Sequence changes in a minibinder against a Meloidogyne LRAT domain-containing protein

The target was an LRAT domain-containing protein from Meloidogyne, or possibly one domain of it: MDVDKLQVGDLVACEMTAGFKNVIHRGVYVGETDGIGEHTIIHNFCAYCTRNSNGEIEGSEQNWITDAKMPFNIKTGGGIVIWTVEDFRNSANNYKWWIDNMEETLGKAKFSGNEVVERARKELGKREYRLWTWNCEHFATWCKFGEAKSPQIKSLCNII

The starting binder was: MSERLRRIREMIEFILAMGGFNPSRLVSFEVTSESDDEVRVRVTYRLASGERLRIVMLIPKKFV

Predicted complex (target, then binder):
Amino acid sequence: MDVDKLQVGDLVACEMTAGFKNVIHRGVYVGETDGIGEHTIIHNFCAYCTRNSNGEIEGSEQNWITDAKMPFNIKTGGGIVIWTVEDFRNSANNYKWWIDNMEETLGKAKFSGNEVVERARKELGKREYRLWTWNCEHFATWCKFGEAKSPQIKSLCNII
Amino acid sequence: MSERLRRIREMIEFILAMGGFNPSRLVSFEVTSESDDEVRVRVTYRLASGERLRIVMLIPKKFV
């Protein structure tokens, strides 16, 4: 997919494989970011999973010491982070990534493209990843629709 | 590998992928404890840099 097709506030997706299922990681295209690049994505990226005081699994800033005693997550830690489009697509299987504004699934966007970007940038740096209630999908949908929804988690929970 | 361990691995990979970590770089995992409701696992994951992470996951038993 060509970056020339992106508009600020677009939701983007990249594909990974978990077992024999495809799993989609999502982010928000925010355009140019000083010190980062001309094409950047804000997304909720889990560096760690731990349990909060409410018993939920969440991402957190924990120091996982490698054998070399070096900080892991030197770049950002975890939580709401900003990457270049290139880094985002490079995390995907065979560089498979696309625009998915999710309007066919979730209805009309509540916020304009510029408003989506503003919402994403205001969350930048927060470290509250929660797999079940505040993952990459929840963050992206909250930015565009005002409500945090994760069809992938909903589908997983309904299997039980 | 047992069916239960396979389901645990699949949940680990799902959690990794949802978090932005491609599961192809999963090195290993170890169940470290178990309660009535959860399985605690320690996951070793290799970053693209070659650096290793250890990740603790608490997996609800209803998914395994």

All structures and effects on binding here were computed from a model's assessment of the interface, and none was measured.

1. The first candidate combined F21->Q in a binder loop with E51->L and R52->P in strand 3. F21 had rested against target F45, C46 and A47, E51 had grazed target T66, and R52 had no lasting contact. The candidate was superior by the score and became the reference, the design used for subsequent replacements and comparisons. The binder shifted, bringing its L16 and L53 against target Y48. Q21 touched target F45 and Y48 and hydrogen-bonded to the C46 and A47 backbone, which a phenylalanine side chain cannot do. That may have helped, although no replacement was isolated.

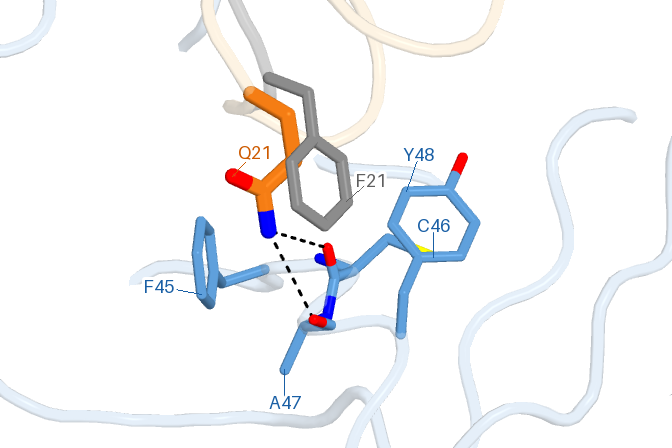
F21->Q beside target F45, C46, A47 and Y48, with the old side chain gray, the new one orange and target residues blue. The close-ups each come from a single predicted structure, whose polar contacts are dashed; the discussion ignores those that don't recur across predictions.

2. Next came L51->I and I55->L in strand 3, with F63->N in the tail. L51 had brushed target I57, I55 had met target Y48, and F63 had leaned on target W132 and L156. Together they were predicted to be harmful. Both strand positions kept their partners, but N63 only skimmed target W132 and I160, and binder Q21 lost its bond to target A47. A small amide was probably a poor substitute for a ring on that hydrophobic patch.

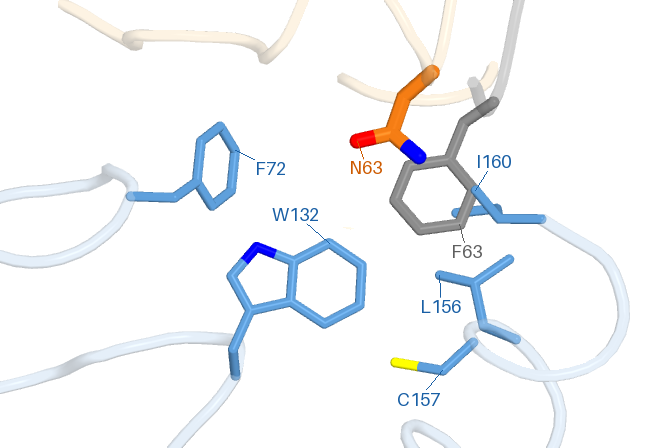
F63->N near target W132, L156, C157 and I160.

3. A17->V in the helix was paired with N22->D in the following loop. A17 had sat against target M16 and V23, while N22 had touched M16 and hydrogen-bonded to target N93 and the S91 backbone. This candidate was far less likely to bind, by the model, and could not be placed reliably. Crowding by valine or loss of asparagine's hydrogen-bond donor could have been responsible.

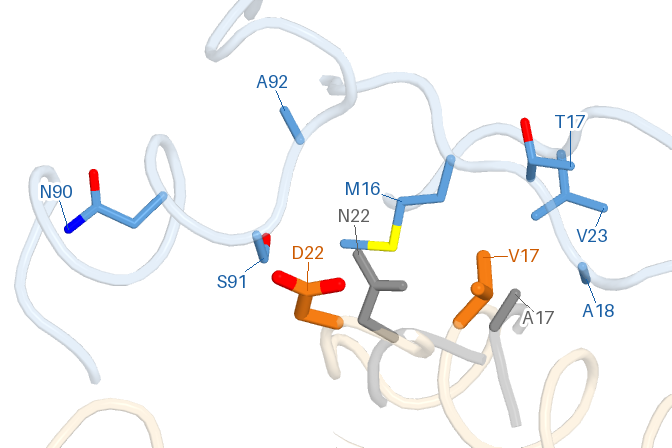
A17->V and N22->D with target M16, V23 and S91.

4. L51->R alone changed the strand residue that lightly touched target I57. It was inferior by the score. The arginine hydrogen-bonded to the target G59 backbone, but binder L53 lost contact with target Y48. A positive charge may also have been unwelcome near the target's own R51.

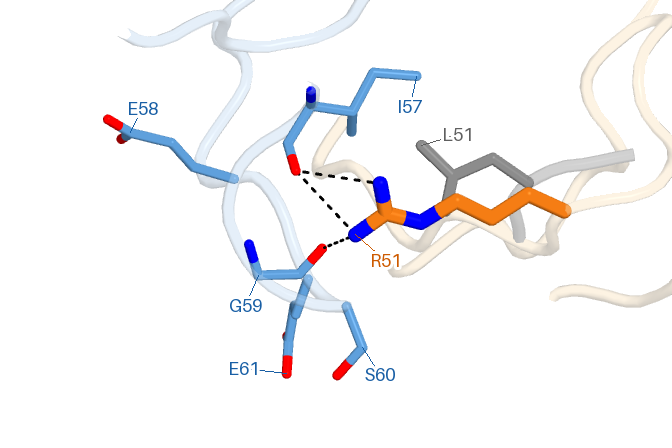
L51->R beside target I57 through E61.

5. M18->N and G20->Q altered the helix end and adjoining loop. M18 had nestled among target V23, L131, N135, E137 and Q152, its backbone bonding to target H25 and Y129; the G20 backbone had also bonded to H25. The pair was predicted to be very harmful. No dependable pose emerged, perhaps because asparagine could not fill methionine's space or the turn needed glycine's flexibility.

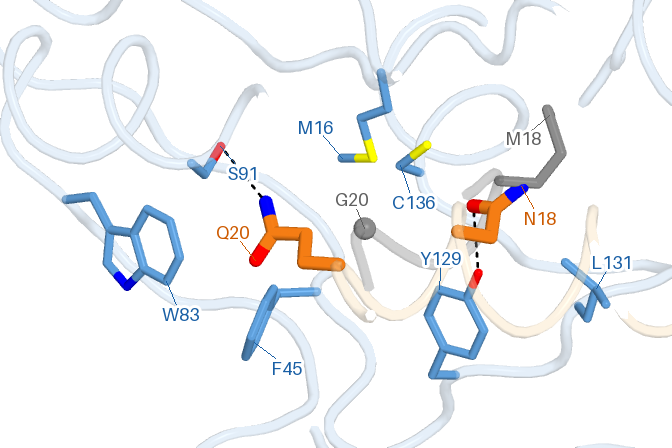
M18->N and G20->Q with target F45, Y129 and L131.

6. This candidate carried I15->V in the helix, R42->M in strand 2 and P60->F in strand 3. I15 had contacted target F72 and P60 target P71, while R42 had no regular partner. By the model, it was less likely to bind. The binder moved, with V15 meeting target I74 and F60 staying on P71. Binder M11, L16 and G19 lost their respective contacts with target L156, Y48 and Y129, suggesting a less well seated helix.

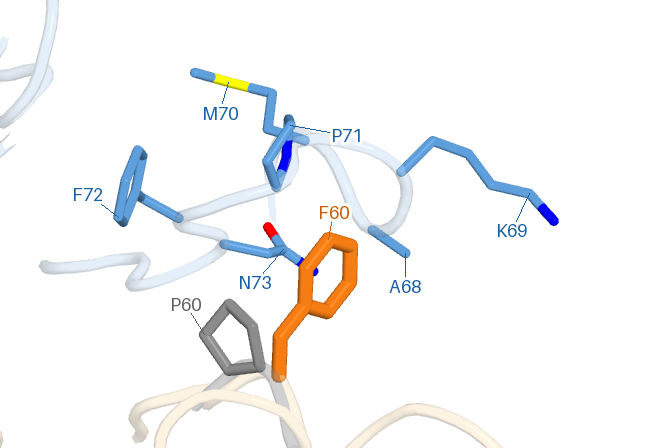
P60->F near target P71 and F72, with the old binder laid onto the new pose.

7. E13->K in the helix came with I59->V in strand 3. E13 had lain against target A18 and hydrogen-bonded to the target G19 backbone; I59 had no consistent contact. The result was far inferior by the score, with no trustworthy placement. Lysine cannot accept a hydrogen bond as glutamate does, a plausible cause, though an effect of V59 on the fold remained possible.

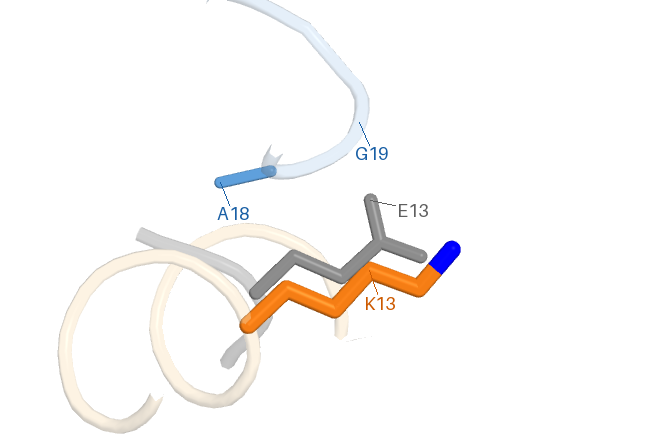
E13->K beside target A18 and G19.

8. E10->K in the helix and L51->F in strand 3 changed two marginal contacts: E10 with target G19 and F20, and L51 with target I57. They were predicted to be strongly harmful. Yet K10 settled against F20, F51 against I57, and binder V56 gained a backbone hydrogen bond with target W64. The contacts did not explain the result.

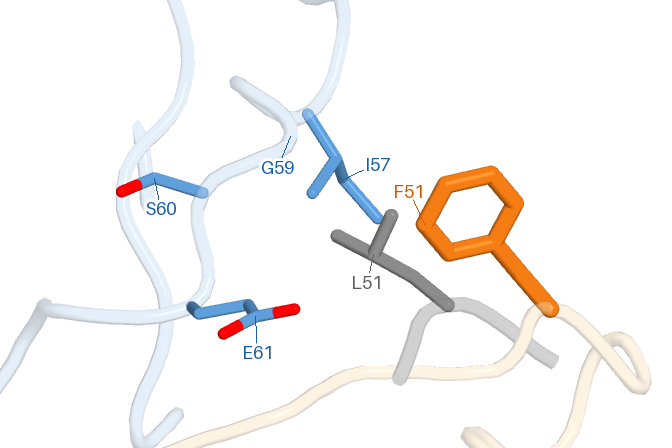
L51->F near target I57, G59, S60 and E61.

9. M18->H was tried alone, at the helix position surrounded by target V23, L131, N135, E137 and Q152. Binding became much less likely, by the model, and the pose was uncertain. This isolated position 18 as sensitive: a rigid, polar ring presumably could not fit where the flexible, nonpolar methionine had.

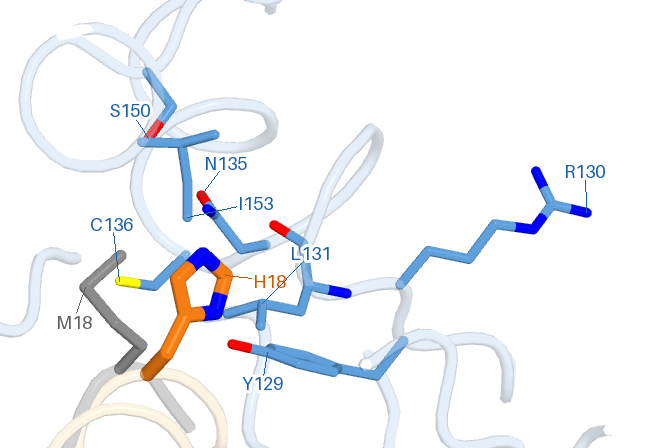
M18->H near target Y129, L131 and N135, with the variant laid onto the earlier design's pose.

10. L51->E restored the starting residue where leucine had grazed target I57. It was predicted to be helpful, and this candidate became the reference. Binder E51 now formed a salt bridge with target R51 and lay against I57, while binder P23 gained contact with target A18. Charge pairing would explain why glutamate outranked leucine and arginine fell below it. The first candidate's gain therefore probably came from its other replacements.

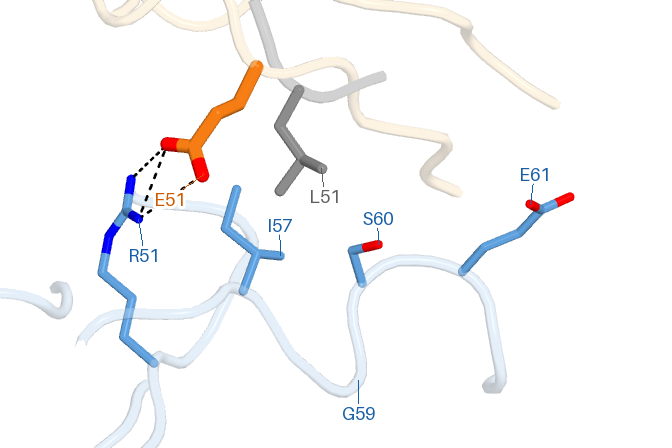
L51->E with target R51 and I57.

11. N22->L in the loop joined V56->A in strand 3 and K62->W in the tail. N22 had touched target M16 and bonded to S91 and N93, V56 had skimmed target N63 through I65, and K62 had met target I160. The candidate was inferior by the score. A56 reached target E61 and W62 added target W132, but L22 made neither hydrogen bond and binder P23 came off M16. The added packing apparently did not repay those losses.

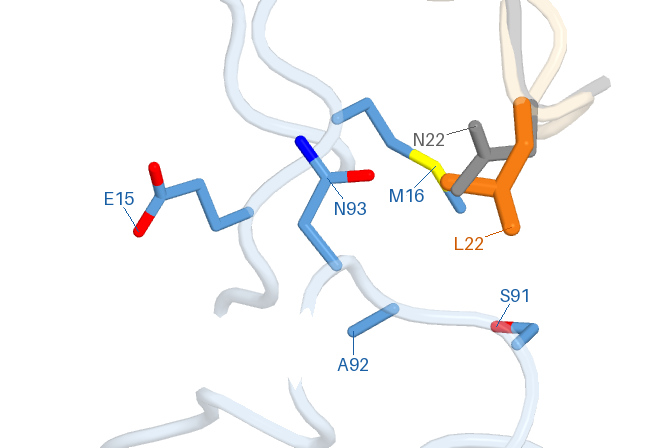
N22->L beside target M16, S91 and N93.

12. S49->Q in a loop, R54->Y in strand 3 and F63->V in the tail were combined. S49 had brushed target R51, R54 had packed and paired backbones with target E61, and F63 had covered target W132, L156, C157 and I160. The predicted harm was large. Q49 had no stable partner, Y54 only grazed target S60, and V63 kept just I160. Binder E51 also lost its salt bridge, so both strand and tail seemed to have loosened.

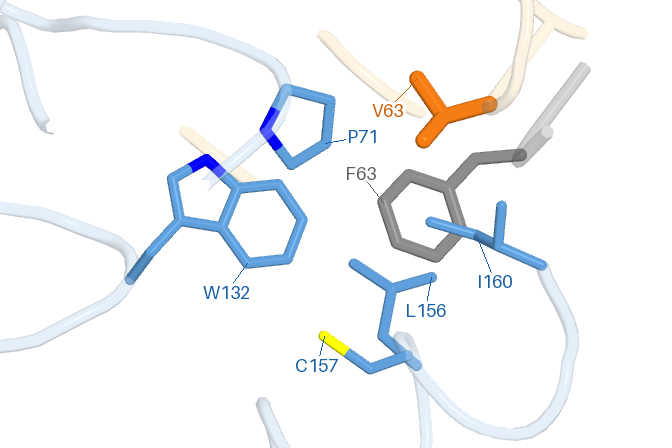
F63->V with target W132, L156, C157 and I160.

13. The loop replacements G20->I, N22->M and S49->Q followed. G20 had bonded to target H25, N22 had engaged target M16, S91 and N93, and S49 had lightly met target R51. By the score, this was much inferior. In a shifted pose, I20 lay on target Y48 and M22 made only glancing contacts. Binder E13 left target A18 and G19, and binder A17 left M16. Bulkier loop residues may have displaced the helix.

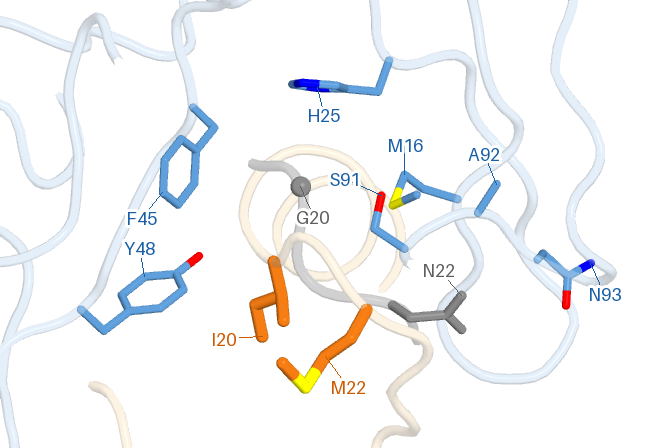
N22->M and G20->I with target M16, H25, Y48, S91 and N93.

14. R6->W and M18->E both lay in the helix, where R6 had scarcely reached target F20 and M18 had occupied the site around target V23 and L131. The candidate was far less likely to bind, by the model, and had no convincing pose. Burying a charge in methionine's place was the likelier cause, given the histidine result, but W6 was not tested separately.

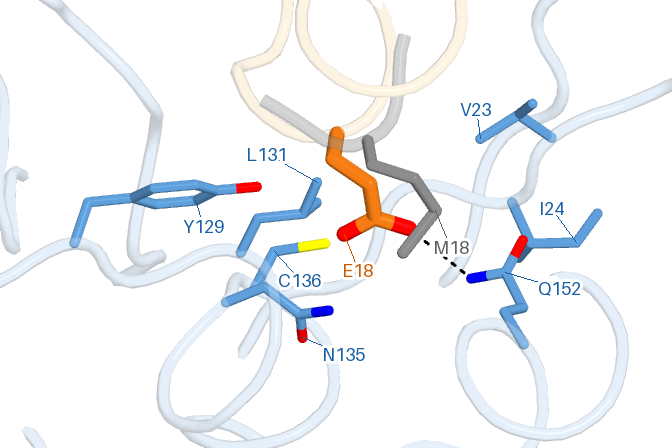
M18->E among target V23, Y129, L131 and Q152.

15. E51->K and M57->E changed strand 3. Binder E51 had paired with target R51 and touched I57, and M57 had brushed target Y48. These replacements were predicted to be severely harmful. The binder's position was unresolved; repulsion between lysine and target R51 would fit the earlier pattern, though E57 may have contributed.

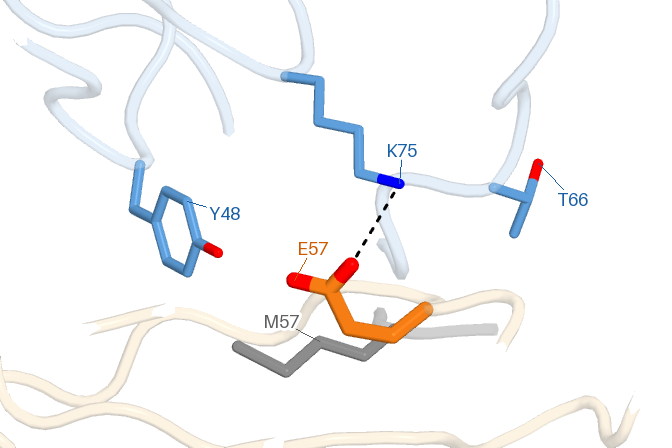
M57->E near target Y48, T66 and K75.

16. R6->V in the helix accompanied Q21->R in the loop. R6 had grazed target F20, while Q21 had contacted target F45 and Y48 and bonded to the C46 backbone. The candidate was superior by the score, and both replacements were kept. V6 had no persistent contact, whereas R21 lay along target F45 and A47 and hydrogen-bonded to the A47 backbone. Arginine's long stem and polar tip may have suited this site, but neither replacement could be credited alone.

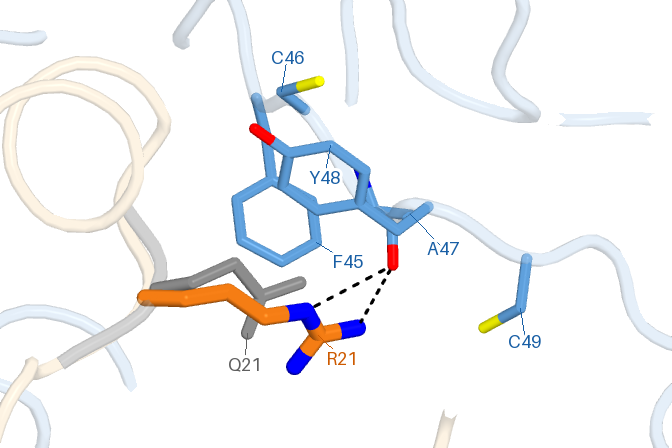
Q21->R beside target F45, C46, A47 and Y48.

That candidate was the best overall, differing from the start by R6->V, F21->R and R52->P. It was far more likely to bind than the start, by the model, and its interface was confidently predicted. Its sequence was: MSERLVRIREMIEFILAMGGRNPSRLVSFEVTSESDDEVRVRVTYRLASGEPLRIVMLIPKKFV

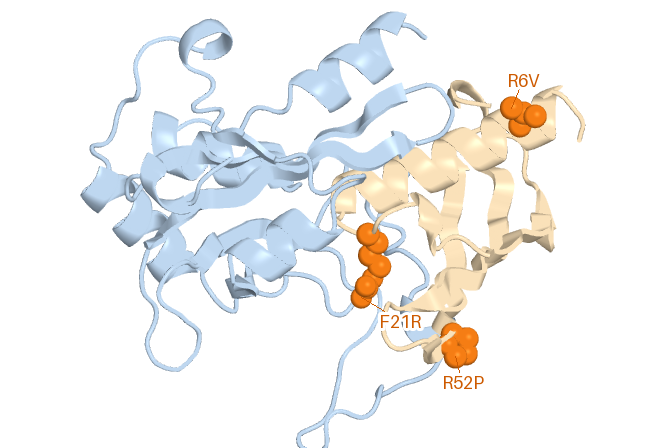
The final complex, with the target pale blue, the binder pale orange and side chains that differ from the start as orange spheres.

The predictions favored a binder helix presenting nonpolar M11, F14, I15, A17 and especially M18 to the target surface around V23, L131 and L156, with E13 bonding to the target backbone. In the binder's next loop they favored glycine at 20, a long hydrogen-bond donor at 21 and asparagine at 22. Further along, they favored an acidic residue at 51 facing target R51, hydrophobic L53 and I55 on target Y48, and aromatic F63 over target W132 and L156.

The clearest things to avoid were histidine at binder position 18 and arginine at 51, each tested alone. Other polar residues at 18, lysine at 13, larger residues at 17 or 20, loss of the amide at 22 and smaller residues at 63 were also disfavored, but only in combination with other replacements.